Reading a minibinder's interface, one mutation at a time

The target is an ABC transporter substrate-binding protein from Gammaproteobacteria.

Target sequence: MTSIPRCFAVLVATTLLSGNLSAQEFNFTDVTGQEIKLEAPPRRIITLPNPAAATFIAIDGSTELLVGMNEGSKRAFESGMMSVMFPEAVDISSDILSENGGWMPNVEAIAELKPDLVIQWGERGDDIVAPLRNAGLPVALMVGGGNAGTEELARANMKMVADITGNTEKLSKLIDWRDRGLC

Starting minibinder: SEEEKAMMDFFGLDMDKDYSDFELDMYKTAMYFILLDYDTPEKLKKLKEMAKERGNKAFLKWLNENLG

Structure prediction before any mutation:
């Protein structure tokens, strides 16, 4: 009567299986049509545009992928319902990573968090993107068409986020809901 | 609108700040994505209790009028 030998066998098998899951390439296309190539699915995302953090959390159903967000979004998170709904988000950085709704990135603060993906506005030109890329950070672009967004742009940005998180089923469910006039 | 006020209350957005139409649409869509997870009477009741306890009055009012 010893369960110890069975526990040892299970532990060995579990360890071997776990060792085989760590390396897979991850590619997606951002809203501008740029292909983003990562060595693995991103797990340390920084969101700079105002709506990006909320969109990621909503689609993913968690805050686990986010390590930082723009200053305005962090203040909103702390003032709104999401701070109670997602209490685990205390780990998201409180540093000022971007001001003015995501337009003014603090590249040094962003790089210090060691993100594997940064979400940034694509429509203001290279001044707010190139410094992040020059620092060696992968950057995917969110595009809102200035103040005149379109349904097509909104869907493209939501699809990009769904692709990044892998939660495409929830996107399909929302599209069905919008088509029925519930949104 | 009442829906927009509820959305801004839900996310803690500053009512005095100018948001683009794209930003408001994305936030509204994000709110509905989150609400998809509250698809039973029990979950919705808990959400309303959280809104009441936190003082999210515009969101709670909108929930009561639109989601039961």

Every structure and outcome here is a computed prediction, and none has been measured.

Is F59K predicted to improve on the starting design? No, the two are roughly equal. Phe59, in the binder's fourth helix, rests against the target's Met81. Lysine keeps that contact and also reaches Gly80 and Val84, so its long hydrocarbon stem may be an adequate stand-in for the ring. The starting design remains the incumbent.

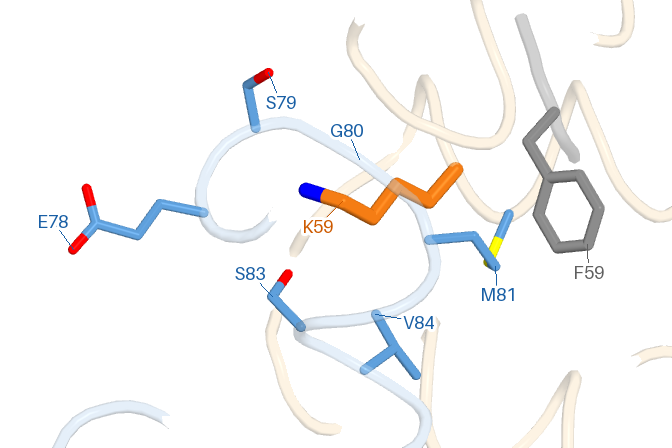
F59K near the target's Gly80, Met81 and Val84, with the old binder laid onto the new pose; the old side chain is gray, the new one orange and the target blue. The close-ups each come from a single predicted structure, whose polar contacts are dashed; the description keeps to bonds found in a majority of the models.

Is R54A a help, a hindrance or neither? Neither, by the prediction. Arg54, in the binder's third helix, hydrogen-bonds to the target's Ser83 and to the backbone from Glu78 to Gly80. Alanine gives all this up and simply touches Met81. That polar network seems dispensable, but the incumbent stays.

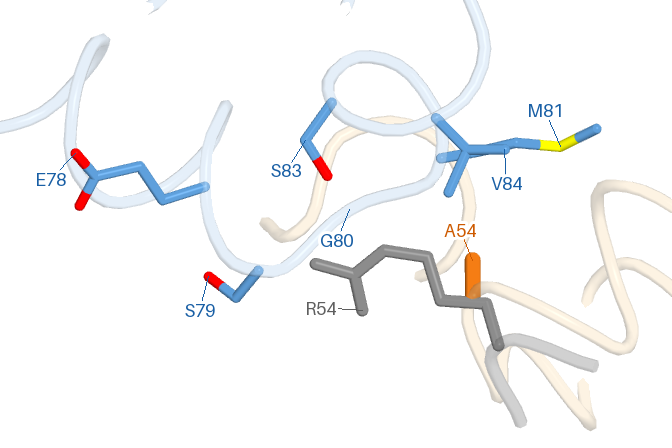
R54A beside the target's Glu78 to Met81, Ser83 and Val84.

Would Y38I and F59W together leave binding unaffected? No, predicted binding drops. Position 38, in the binder's second helix, touches the target's Met85 as either tyrosine or isoleucine, and position 59 stays on Met81. With the same partners before and after, the contacts explain little, and neither mutation can be singled out.

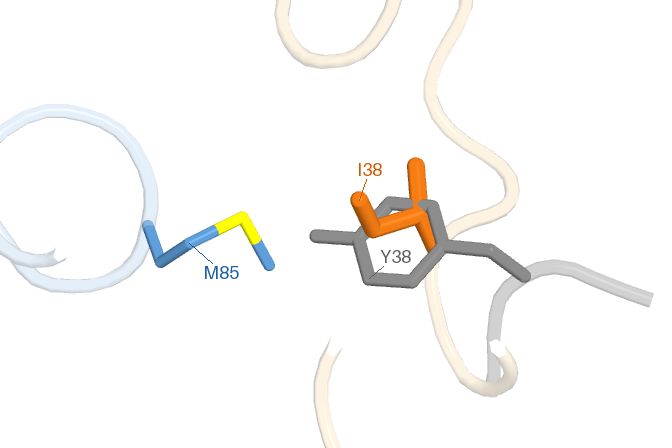
Y38I next to the target's Met85.

Does K43Q improve on the incumbent? Yes, it is a predicted improvement. Lys43, in the binder's third helix, has no steady hold on the target. Glutamine lies against the target's Val84 and Met85 and hydrogen-bonds to the Met85 backbone. A neutral amide plausibly suits this greasy patch with an available backbone partner. The pose also shifts, bringing the binder's Phe11 and Met31 onto Met81. K43Q is carried forward in the new incumbent.

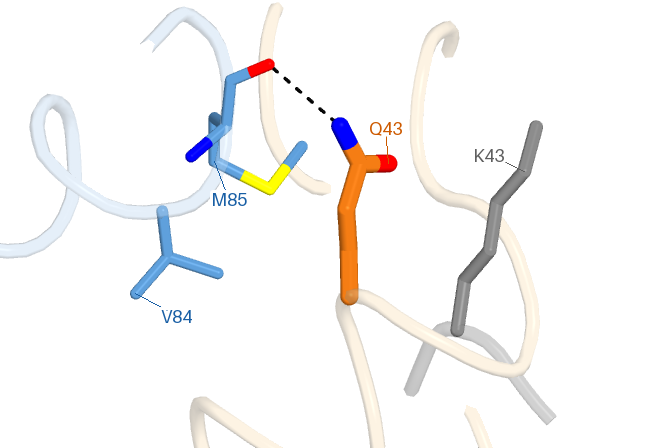
K43Q with the target's Val84 and Met85, the old binder laid onto the new pose.

What is the verdict on F22W with F33I? The pair is predicted to make no real difference. Both sit in the binder's second helix. Phe22 lies on the target's Gly144, Leu153 and Ala154, and tryptophan spreads further, to residues including Trp121 and Met142. Ile33 keeps the target's Ala58, Lys170 and Leu174, trading Lys173 for Ile59 and Leu171 as the pose shifts. Both sites seem to accept another sizeable hydrophobic residue, though a gain could be masking a loss.

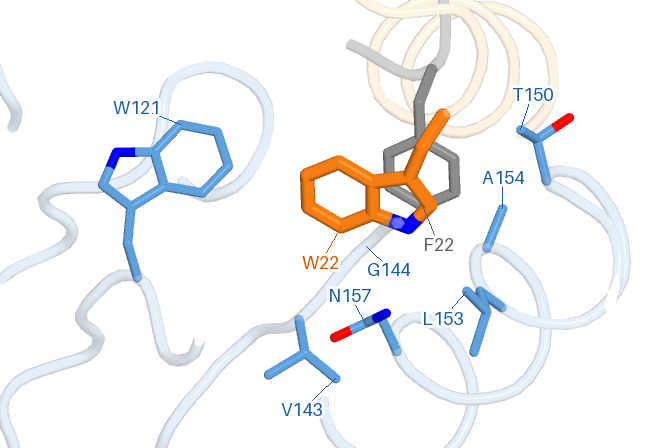
F22W among the target's Trp121, Val143, Gly144, Leu153 and Ala154.

Is binding indifferent to L35W? No, the prediction falls sharply. Leu35, in the binder's second helix, nestles against the target's Met81 and Met85, whereas tryptophan finds no steady contact. The large, rigid ring probably cannot fit where leucine does.

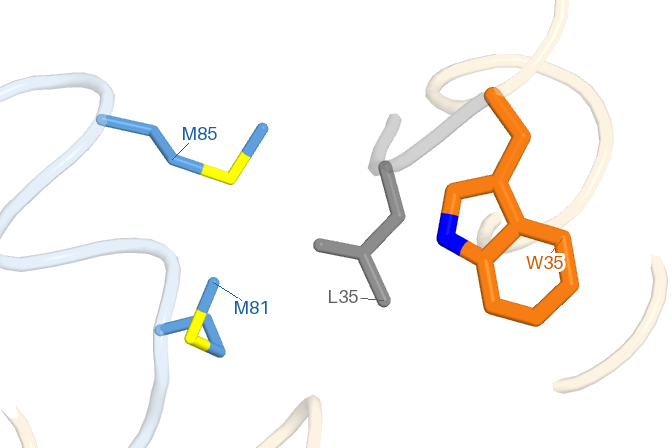
L35W with the target's Met81 and Met85.

Do F22A and Q43D together beat the incumbent? No, they are a predicted step backward. Alanine at binder position 22 keeps only the target's Gly144, letting go of Leu153 and Ala154. Aspartate at 43, shorter than glutamine and unable to donate a hydrogen bond, loses Val84 and Met85. The pose shifts, and either loss could be responsible.

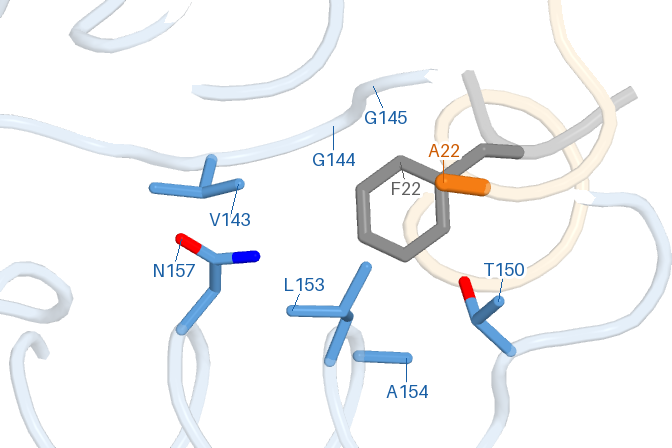
F22A near the target's Gly144, Leu153 and Ala154.

Does G12D help, hinder or do neither? It is a large predicted hindrance. Gly12, in the loop after the binder's first helix, makes a backbone hydrogen bond to the target's Ser79. Aspartate bonds to Ser79 too and adds a salt bridge with Arg75, which looks attractive. However, the binder's Phe11 and Met31 both leave Met81. The new contacts do not explain the drop; perhaps the loop needs glycine's freedom to bend.

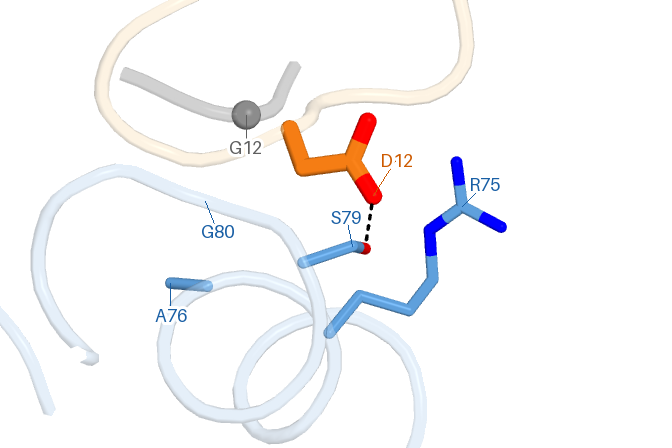
G12D beside the target's Arg75, Ala76, Ser79 and Gly80.

Would Y38D leave binding as it is? No, it is expected to weaken. In the incumbent, the binder's Tyr38 lies against the target's Ala58, Gly61, Phe86 and Lys170, and hydrogen-bonds to the backbone of Ala58 and Gly61. Aspartate holds none of these, and the pose shifts. Tyrosine's reach and its combination of ring and hydroxyl are the likely losses.

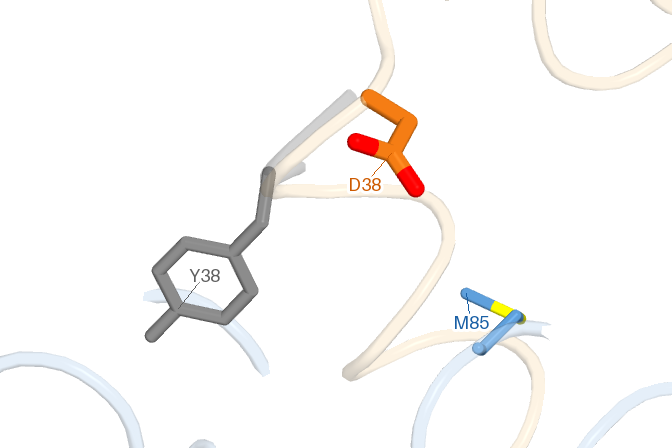
Y38D and the target's Met85, with the old binder laid onto the new pose.

Is E23K an improvement? No, it is a long step backward in the prediction. Glu23, in the binder's second helix, hydrogen-bonds to the target's Asn50 and leans on Trp121. Lysine keeps Trp121 but loses the bond. The site appears to prefer an acidic hydrogen-bond acceptor to a positive charge.

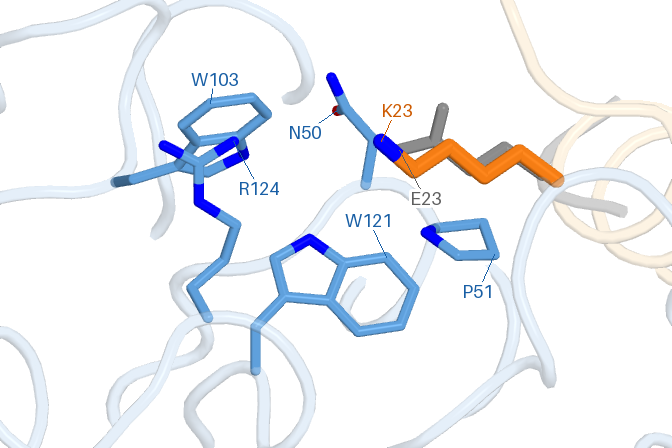
E23K among the target's Asn50, Pro51, Trp103, Trp121 and Arg124.

How should we judge F22M with Y27K? As a severe predicted hindrance. Methionine at binder position 22 touches the target's Thr150 and Ala154 but loses Gly144 and Leu153. Tyr27, further along the same helix, lies on the target's Ala54 and Phe77, while lysine moves to Asn50 and Pro51. Replacing both rings with flexible chains probably loosens the packing, though their shares cannot be separated.

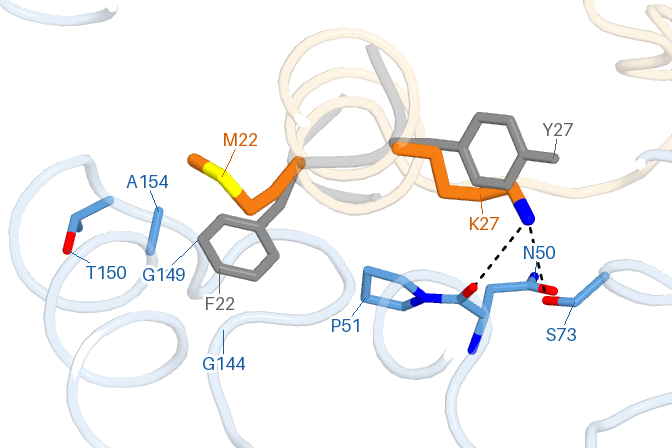
F22M and Y27K with the target's Asn50, Pro51, Gly144, Thr150 and Ala154.

Is it true that Q43Y leaves binding untouched? No, the predicted outcome is far worse. The binder's Gln43 grips the target's Val84 and Met85, but with tyrosine the complex cannot be placed reliably, so there are no new contacts to interpret. The ring may be too bulky for the spot.

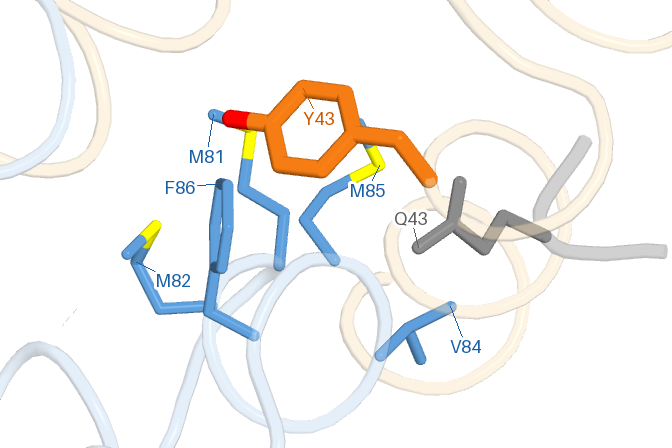
Q43Y near the target's Val84 and Met85, with the variant laid onto the earlier design's pose.

Does F33L with L47K outdo the incumbent? No, it is predicted to fall far behind. Leucine at binder position 33 keeps most of phenylalanine's partners, exchanging the target's Lys173 for Ile59. Leu47, in the binder's third helix, covers the target's Met81 and Val84, while lysine touches only Met85 in a shifted pose. Since isoleucine at 33 is tolerated alongside F22W, the charge at 47 is the likelier cause, but this round does not isolate it.

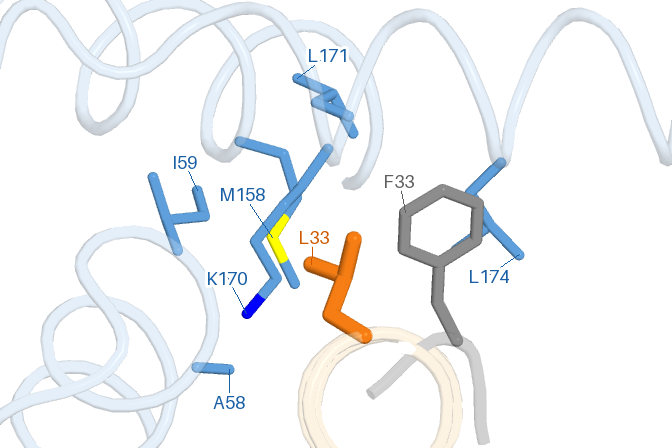
F33L among the target's Ala58, Ile59, Lys170 and Leu174, with the old binder laid onto the new pose.

Are M26E and L36E, taken together, a help or a hindrance? Neither, as modelled. Both put acids into the binder's second helix. Glu26 keeps methionine's contacts with the target's Pro51 and Ala154 but loses Asn157. Glu36 stays on Trp177, as leucine does, and adds a hydrogen bond to it. Glutamate's stem may preserve enough packing at both sites.

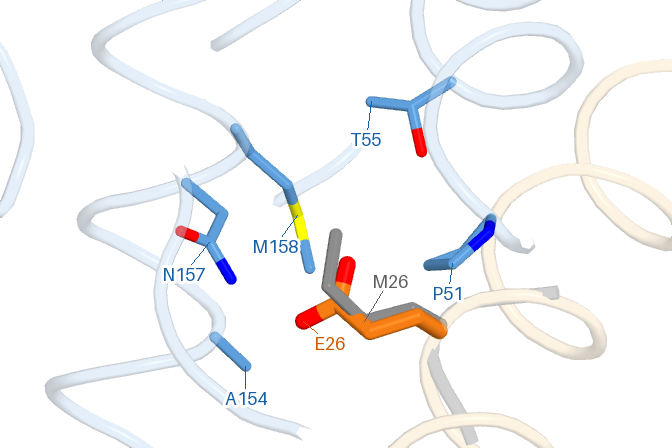
M26E with the target's Pro51, Thr55, Ala154, Asn157 and Met158.

Would G12P and Y27W pass without effect? No, computed binding declines. Proline at binder position 12 touches the target's Ala76 and Gly80 but loses the backbone bond to Ser79. Tryptophan at 27 keeps Ala54 and exchanges Phe77 for Asn50 and Ala76. A stiffened loop would fit the G12D result, although the larger ring could also contribute.

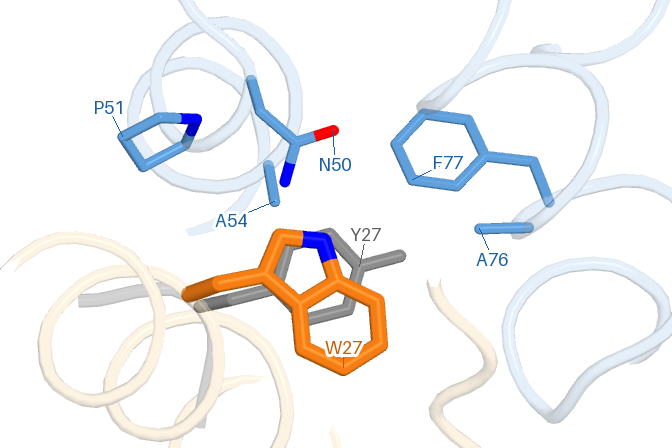
Y27W among the target's Asn50, Pro51, Ala54, Ala76 and Phe77.

Is D25S with D39V better than the incumbent? Yes, the prediction improves. In the binder's second helix, serine replaces Asp25's salt bridge to the target's Arg178 with a hydrogen bond. In the loop after that helix, Asp39 only grazes the target's Met85, whereas valine settles against it. A nonpolar neighbor should suit methionine better than an acid does, though the credit belongs to the pair. Both mutations join K43Q in the new incumbent.

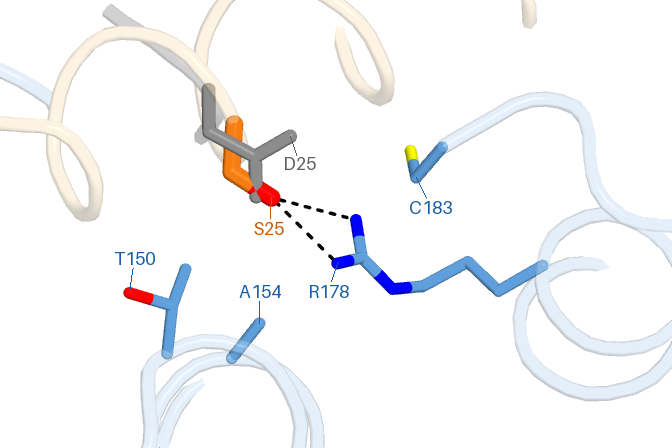
D25S with the target's Thr150, Ala154, Arg178 and Cys183.

Does V39A help or hinder? Neither, really, in the prediction. Alanine in this binder loop still touches the target's Met85, so valine's extra bulk seems unnecessary. The incumbent keeps Val39.

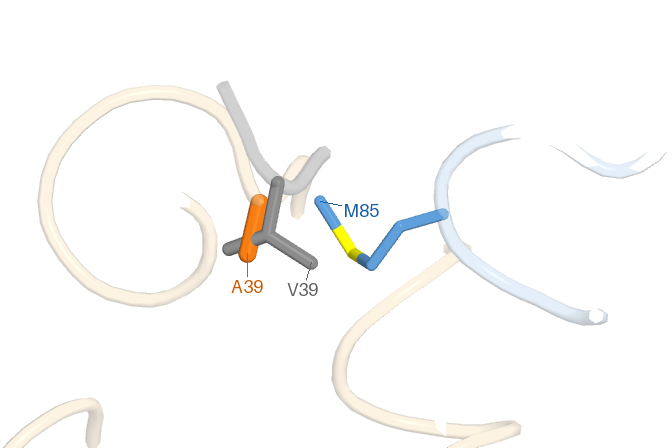
V39A next to the target's Met85.

Would F22K leave binding unchanged? No, it is predicted to drop. The binder's Phe22 now lies across the target's Trp121, Met142, Gly144, Leu153, Ala154 and Asn157. Lysine keeps only Gly144 of these and turns toward Gly149 and Thr150, while the binder's neighboring Glu23 loses its bond to Asn50. This lone mutation supports what the paired ones suggest: the largely hydrophobic site favors a ring.

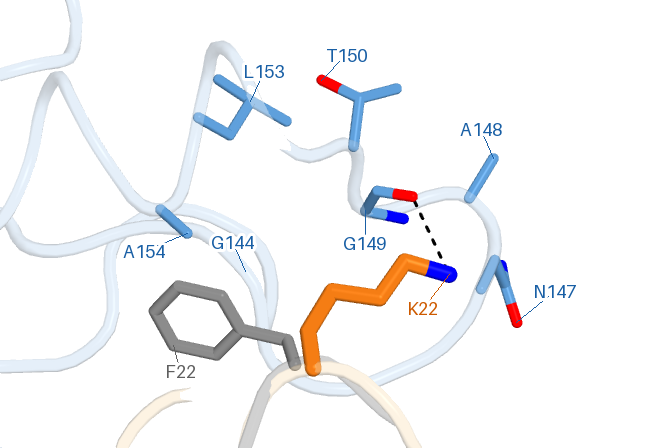
F22K near the target's Gly144, Gly149, Thr150, Leu153 and Ala154.

The best design overall carries D25S, D39V and K43Q. It is predicted to bind better than the start, with a confidently modelled interface.

Final minibinder: SEEEKAMMDFFGLDMDKDYSDFELSMYKTAMYFILLDYVTPEQLKKLKEMAKERGNKAFLKWLNENLG

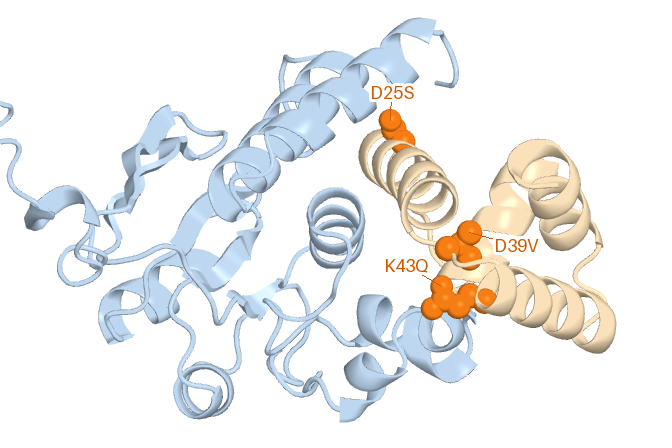
The whole final complex, with the target pale blue, the binder pale orange and the side chains that differ from the start as orange spheres.

So what does this target want? Around its Met81, Val84 and Met85, the predictions favor modestly sized, uncharged side chains from the binder: glutamine at 43 to reach the backbone, valine or alanine at 39, and leucine at 35 and probably 47. The binder's Phe10 and Phe11 also pack around the target's Met81 and Met82, although no round tests them.

Along the binder's second helix, the predictions favor an aromatic ring at 22, glutamate at 23 for the target's Asn50, and tyrosine at 38 for the region around Ala58. Paired mutations more tentatively support tyrosine at 27 and a sizeable hydrophobic residue at 33. Positions 54 and 59 tolerate alanine and lysine respectively, 26 and 36 accept glutamate together, and 25 can do without its salt bridge.

The predictions argue against bulky rings at 35 and 43, lysine at 22 or 23, aspartate at 38, and replacing Gly12, even when the replacement gains a salt bridge.